# Reshaping a two-helix contact with ribosome-binding factor A

The target is ribosome-binding factor A (RbfA), a bacterial protein that helps mature the small ribosomal subunit. The binder is a 67-residue helical miniprotein.

Target, RbfA: MSKMRAERVGEQMKKELMDIINNKVKDPRIGFITITDVQVTNDLSLAKVYLTVLGNEKEVDDTFKALEKAKGFIKSELGSRMRLRIVPELQFEYDHSIEYGNKIEKMIQDLHKKD

Binder, starting sequence: GPAEEAEVEAMLRRARRMIRRGDPEAVALMKEIWRRLKKMDNSRLLDRKSALHLLYLREQRRRAAAQ

The predicted pose of the binder on its target:
């Protein structure tokens, strides 16, 4: 059951991070991104944020540089929204696995269910 | 405002059609959609942008597998 709590925290973080990054970070190097997963450790010390970027290698690299520069701001916004006393360390990672299997199909289905 | 939102909605629909038929100009339109959305505060259209991105990745994977 503790694993299910961490999973629910990760799902909520995914929603908040998408809004923060797309609407509050004003760095023009932030490209066309989609967060595909947020994996949080059970003690909430670390959150691995998996994402993909529409674009070439330069656009991907520029997006990650902008996210790293804005990490402090992103953590502050996240902590405020989720009312966390200690905000997990954020690791932004490119999601290489989105190219395999049923992950894309499940994400598309999940978006349609929100309607 | 509402006019800008309607324009972006039309762009999203057009991009979806372009993706399904493999139009190479789809990416340019998607980036223009993002450029416009950055100036707006609209969660609903942002969700539709994410769905469009996932659709694009699915079509790219499907086409690569067919080769």

## The site on RbfA

The target's surface here mixes greasy and polar patches. F32 and L54 sit in loops, I33, T34, T36, T52 and V53 in strands, and M18, D19, N22, N23, E59, I98, E99 and N102 in helices. The binder covers it with helices 2 and 3. In helix 2, W34 lies on the target's N22, G31 and F32, while K31 forms a salt bridge with E59. In helix 3, H53 is the busiest residue: it touches the target's F32, T34, T52, V53 and L54 and hydrogen-bonds to T34.

Every structure and ranking below was computed by modelling the complexes and scoring their interfaces; nothing was measured in the laboratory. Each mutant is compared with the parent sequence, meaning the best design up to that point.

## Helix 3 over F32 and T34

The first mutant, K49M+S50A+R61A, comes out ahead of the parent sequence in the prediction, and all three replacements are carried forward. K49 lay on the target's F32 and hydrogen-bonded to the backbone of I33; M49 keeps only F32. S50 made glancing contacts, whereas A50 rests on the target's T34. R61 hydrogen-bonded to the backbone of E99, and A61 simply touches that residue. Perhaps uncharged methionine suits F32 better than lysine does, but the three effects cannot be separated.

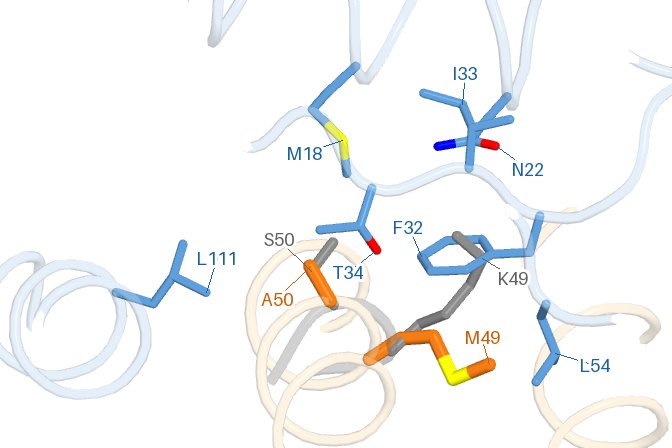
Close-up of K49M and S50A near the target's F32 and T34, with old side chains gray, new ones orange and target residues blue. In every panel, a dashed line is a polar contact in that particular model; the text follows the consensus of the predictions, so the two can differ.

On this new parent sequence, D47V+A50L ranks lower in the prediction, so neither replacement is kept. D47 sits loosely near the target's L111 and K114, and V47 retains only a loose contact with L111. L50 still touches T34, as A50 did, but the neighbouring H53 loses its contacts with T34 and T52. The larger leucine may be crowding that histidine.

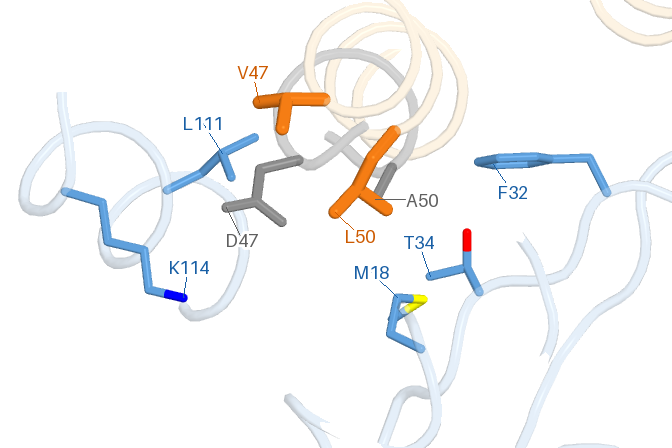
Close-up of D47V and A50L, with the target's T34, L111 and K114 among the residues drawn.

V27M+K31E+L46M is expected to reduce affinity, and the parent sequence stands. In helix 2, M27 gains contact with the target's L54 and G55, where V27 only grazed L54. K31 had a salt bridge with E59; E31 instead places a second negative charge near it. In helix 3, M46 keeps F32 but exchanges M18 for N22. Repulsion between E31 and E59 is a likely contributor, though the other two replacements may matter as well.

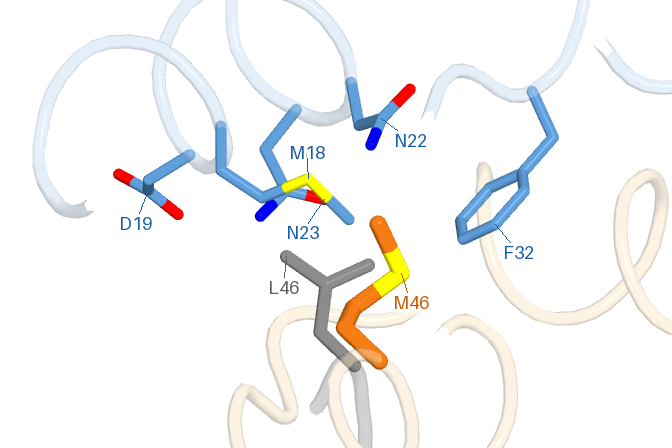
Close-up of L46M beside the target's M18, N22 and F32.

D47N+A61K ranks level with the parent sequence in the prediction and is not adopted. N47 settles against the target's L111, and K61 reaches Y100 as well as E99, which A61 already touched. Meanwhile H53 loses its contact with T34. Gains at the edge may be offset by that loss nearer the centre, but the contacts do not settle the matter.

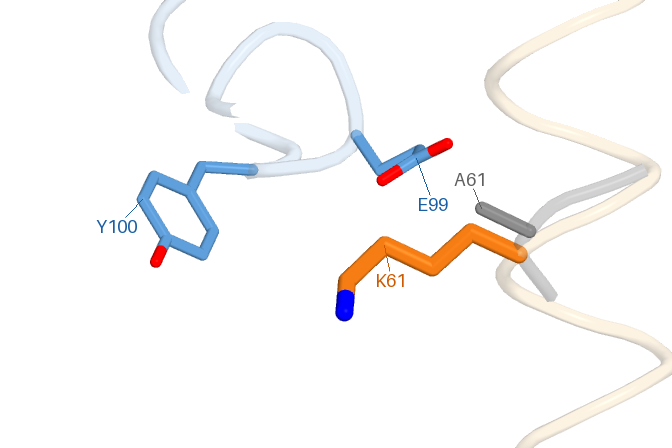
Close-up of A61K beside the target's E99 and Y100.

## From T36 to the outer edge of helix 3

L46A+L54W comes out far behind in the prediction, leaving the parent sequence unchanged. L46 covered the target's M18 and F32, while A46 only brushes N23. At position 54 of the binder, tryptophan keeps T34 and gains T36 but gives up M107 and I108. Contacts made by H53, L57 and A61 also thin out. Alanine is probably too small to cover F32 from position 46, although the tryptophan could share the blame.

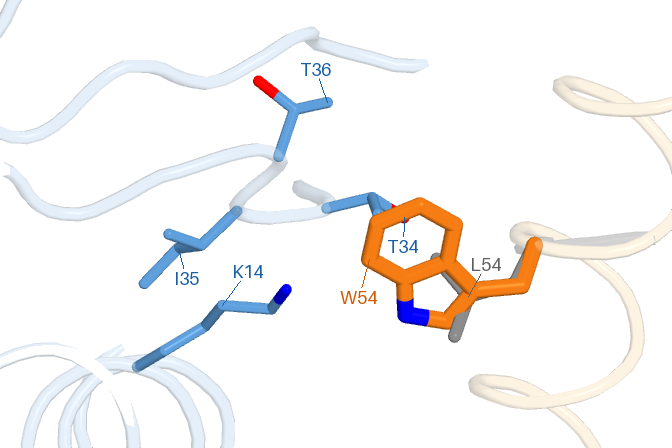
Close-up of L54W near the target's T34 and T36, with the old binder laid onto the new pose.

With R44E+A51G+R58Q, the predicted ranking is essentially unchanged, and the parent sequence is retained. R44 had a weak contact with the target's D115, and E44 has no steady partner. G51 loosens the contact that A51 made with L111. R58 touched I104 and formed a salt bridge with E105; Q58 keeps the first and loses the second. Taken together, the result suggests that this outer edge adds little to the prediction.

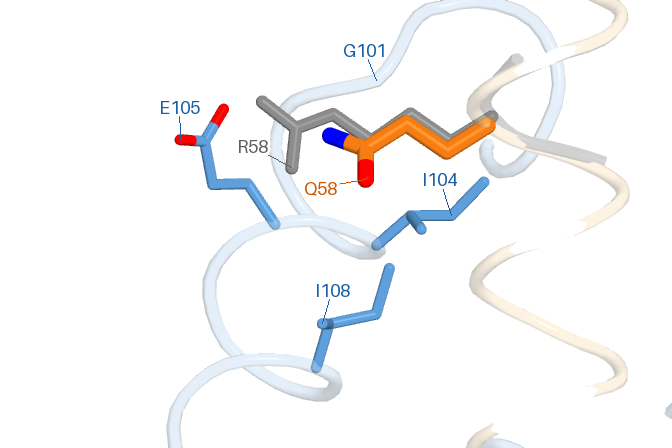
Close-up of R58Q, with the target's I104 and E105 among the residues drawn.

A51D+L54K ranks lower in the prediction and is set aside. D51 has no steady contact, so the touch on the target's L111 disappears. K54 still meets T34 but no longer M107 or I108, both of which L54 of the binder had reached. A charged lysine is plausibly a poorer partner than leucine for those two greasy residues, though D51 changes at the same time.

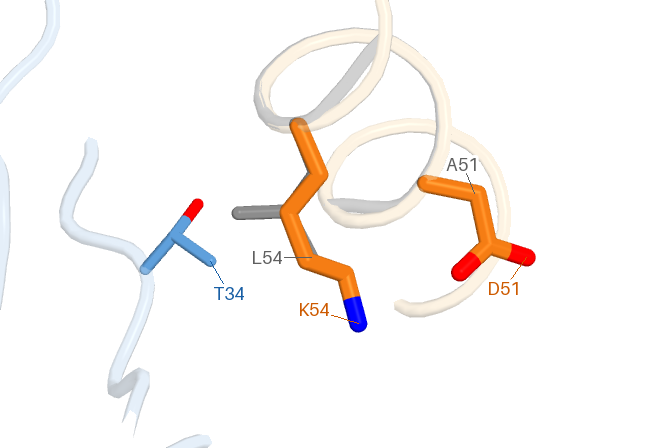
Close-up of A51D and L54K near the target's T34, with the old binder laid onto the new pose.

M30L+L55W is predicted to bind about as well as the parent sequence, which stays in place. In helix 2, L30 touches the target's L54 just as M30 did. In helix 3, L55 had only a faint contact with I108, and W55 finds no steady partner. That fits the flat result: one greasy side chain stands in for another, and the tryptophan has nothing to hold.

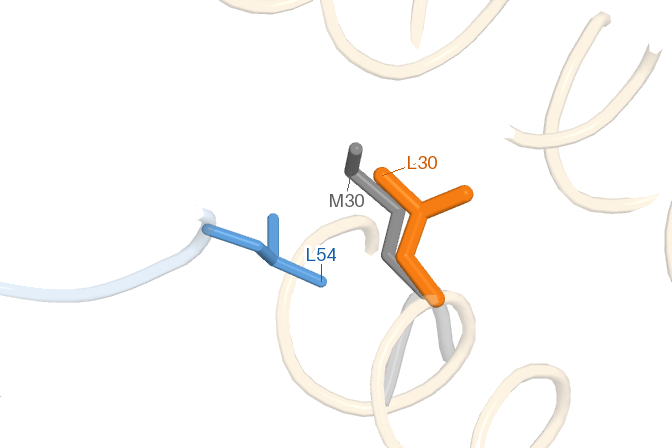
Close-up of M30L beside the target's L54.

## Helix 2 at L54 and the crowded centre

V27L+A51D is expected to enhance affinity, so both replacements enter the parent sequence. L27 rests firmly on the target's L54, which V27 merely grazed. D51 gives up contact with L111, and nearby R58 loses its salt bridge with E105. The longer leucine probably covers L54 better. D51 also appeared beside K54 in a lower-ranking mutant, so its own effect remains unknown.

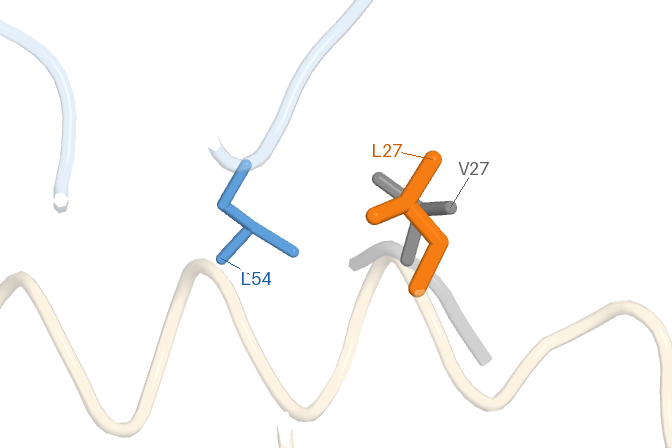
Close-up of V27L beside the target's L54.

D41I+L46W ranks far lower in the prediction, and the parent sequence is kept. D41, in the loop between the helices, sits near the target's D19, an unfavourable pairing of like charges that I41 removes without making a steady contact. W46 holds on to N22 and F32, picks up N23 and loses M18. The bulk of tryptophan may be too much for this spot, and easing the charge at position 41 does not make up for it.

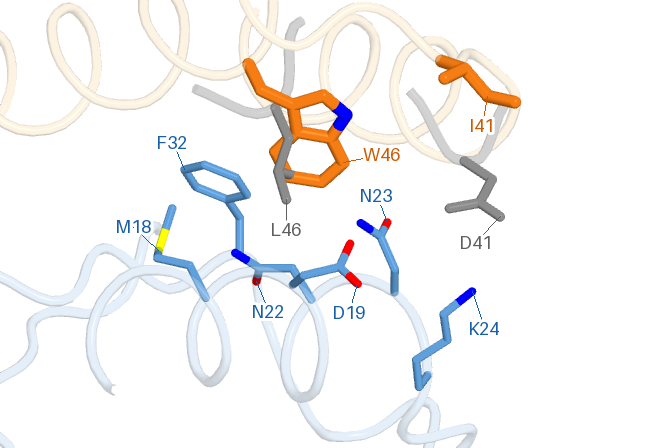
Close-up of D41I and L46W near the target's M18, D19 and F32.

M30I+A50L comes out far behind in the prediction and is not carried forward. I30 still touches the target's L54. L50 keeps F32 and T34 and adds L111, yet the whole binder shifts: L46 trades M18 for N23, while H53 and L54 of the binder both lose T34. A side chain larger than alanine at position 50 may be forcing the move, but isoleucine 30 cannot be excluded.

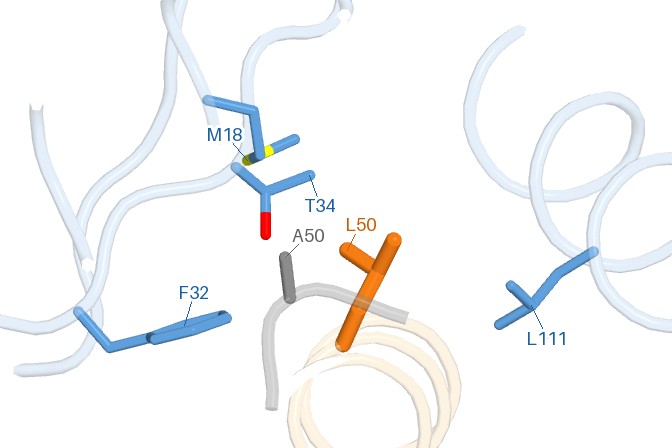
Close-up of A50L, with the target's F32, T34 and L111 among the residues drawn.

A50F+H53R is expected to reduce affinity by a large margin, so the parent sequence remains. A50 had rested on the target's F32 and T34, and H53 had spanned F32, T34, T52, V53 and L54. For this mutant the modelling does not settle on a dependable placement, so its new contacts cannot be read. Both replacements are bulkier than what they replace, which could disturb a closely packed centre.

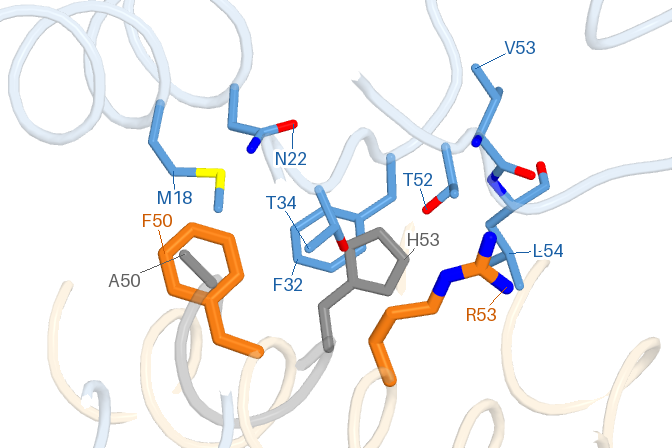
Close-up of A50F and H53R, with the target's F32, T34 and L54 among the residues drawn.

## Positions 34 and 57, from N22 to I98

W34A+L57V comes out ahead in the prediction, and both replacements join the parent sequence. In helix 2, A34 keeps a contact with the target's F32 but gives up N22. In helix 3, V57 keeps I98 and lets go of T52, while its neighbour Y56 gains L54 of the target. Both new side chains are smaller and reach less of the surface, so the contacts do not explain the gain.

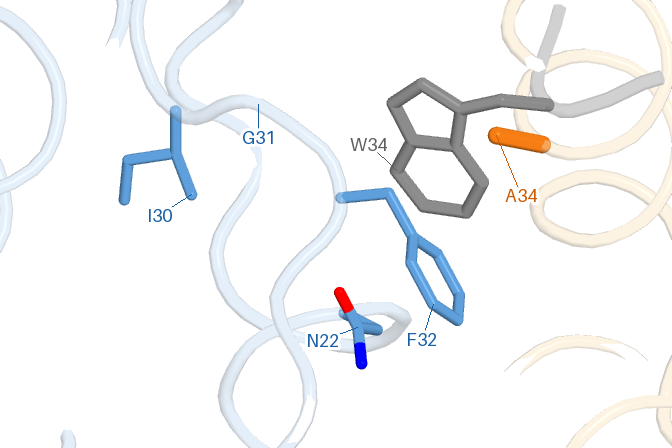
Close-up of W34A near the target's N22 and F32.

L46M+V57F ranks far lower in the prediction, and the parent sequence holds. M46 touches the target's M18 and F32, exactly as L46 did. F57 keeps I98 and adds T52, Y94 and E99. The wider reach does not help the ranking; phenylalanine may be too bulky here, though methionine 46 is also new.

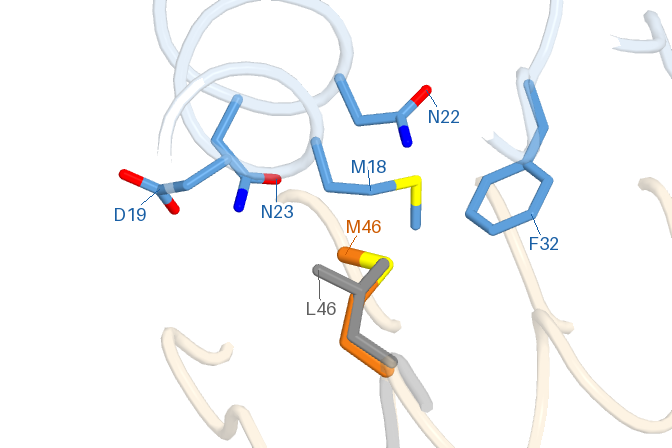
Close-up of L46M beside the target's M18 and F32.

A50S+V57H is expected to reduce affinity, and neither replacement is kept. S50, the residue found here in the starting sequence, still touches the target's T34. H57 exchanges I98 for T52. Polar histidine is likely a weaker match than valine for the greasy side of this patch, but the contribution of serine is not isolated.

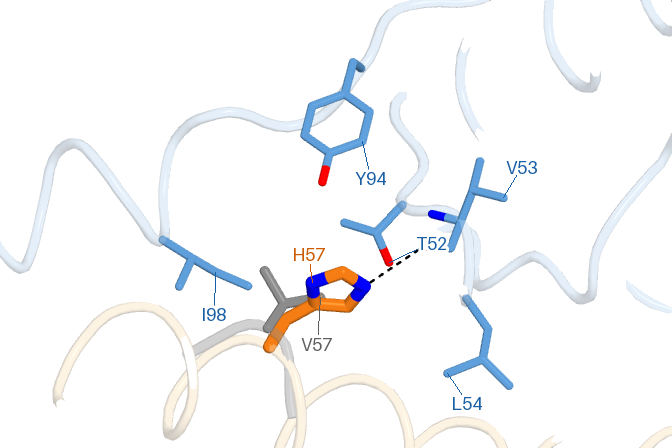
Close-up of V57H, with the target's T52 and I98 among the residues drawn.

A34W+A50N comes out far behind in the prediction, and the parent sequence stays as it is. The returning W34 again touches the target's N22 as well as F32. N50 keeps T34, adds a hydrogen bond to it and reaches M18, while L46 loses M18. The new hydrogen bond evidently does not compensate in the ranking; added bulk at both positions is a possible cause.

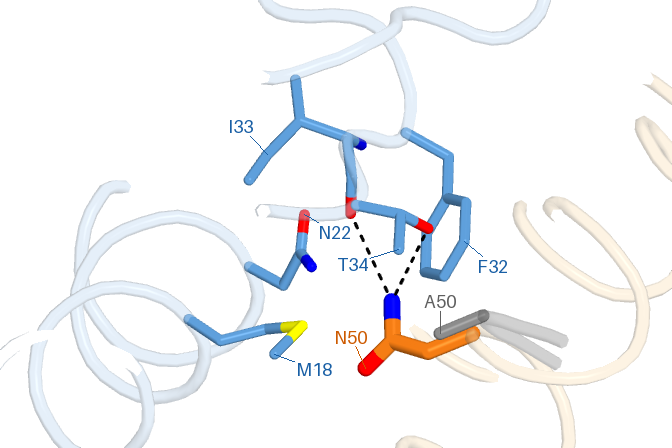
Close-up of A50N near the target's M18 and T34.

L27Q+A50Q+V57I ranks far lower in the prediction and is discarded. Q27 only grazes the target's L54 and G55, Q50 touches M18 as well as T34, and I57 keeps I98. The binder shifts, and H53 loses its hydrogen bond to the backbone of L54. Polar glutamine is probably a poor substitute for leucine against L54, although three replacements act together.

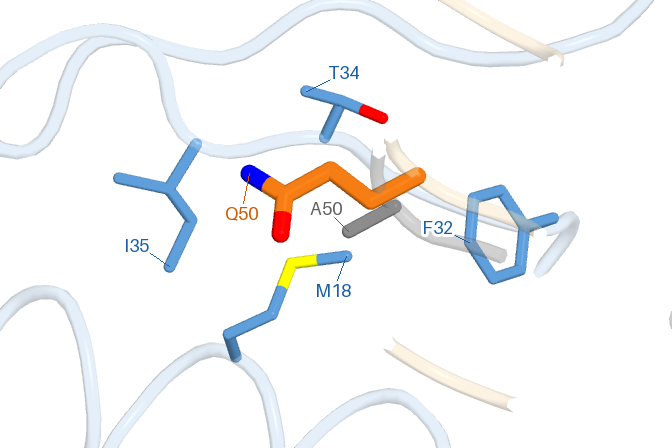
Close-up of A50Q near the target's M18 and T34.

## The finished interface

The overall best is therefore the parent sequence established by W34A+L57V. It ranks far higher than the starting sequence in the prediction and differs from it by V27L, W34A, K49M, S50A, A51D, L57V and R61A.

Binder, final sequence: GPAEEAEVEAMLRRARRMIRRGDPEALALMKEIARRLKKMDNSRLLDRMADLHLLYVREQARRAAAQ

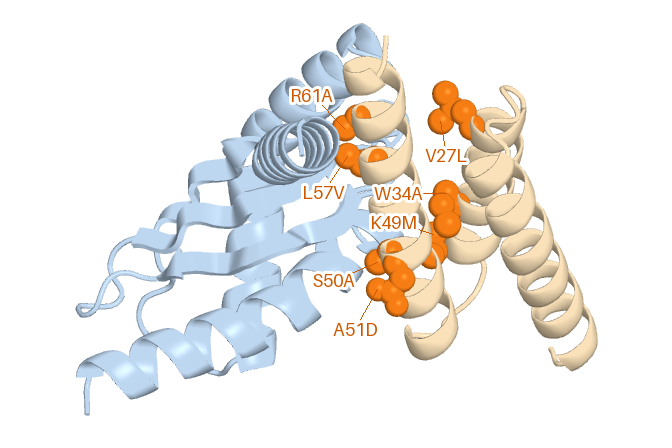
The final complex, with the target pale blue, the binder pale orange and the side chains that differ from the start shown as orange spheres.

## What this target wants from a binder

The predictions favor a greasy core on helix 3. Leucine at 46 covers the target's M18 and F32, and alanine, methionine and tryptophan there all appear in lower-ranking mutants. Methionine at 49 adds to the cover on F32. Position 50 seems to want alanine: leucine, phenylalanine, asparagine, glutamine and even serine all feature in mutants that fall behind, though always with partners. H53 ties the centre together, and its only tested alternative, arginine, came with phenylalanine 50.

Around this core, the predictions favor leucine at 27 against the target's L54, lysine at 31 opposite E59, alanine at 34 and valine at 57 beside I98. Leucine at 54 of the binder also outlasts tryptophan and lysine. The outer positions 44, 47, 58 and 61 look more forgiving, since several changes there leave the ranking level.

What to avoid, on this evidence, is bulk at 50 and 57, a negative charge facing E59, and polar side chains against L54 of the target. Extra contacts alone are a poor guide, because several mutants gain them and still rank lower. Most replacements were tested in company, so these preferences are best treated as hypotheses for single changes and, eventually, for experiment.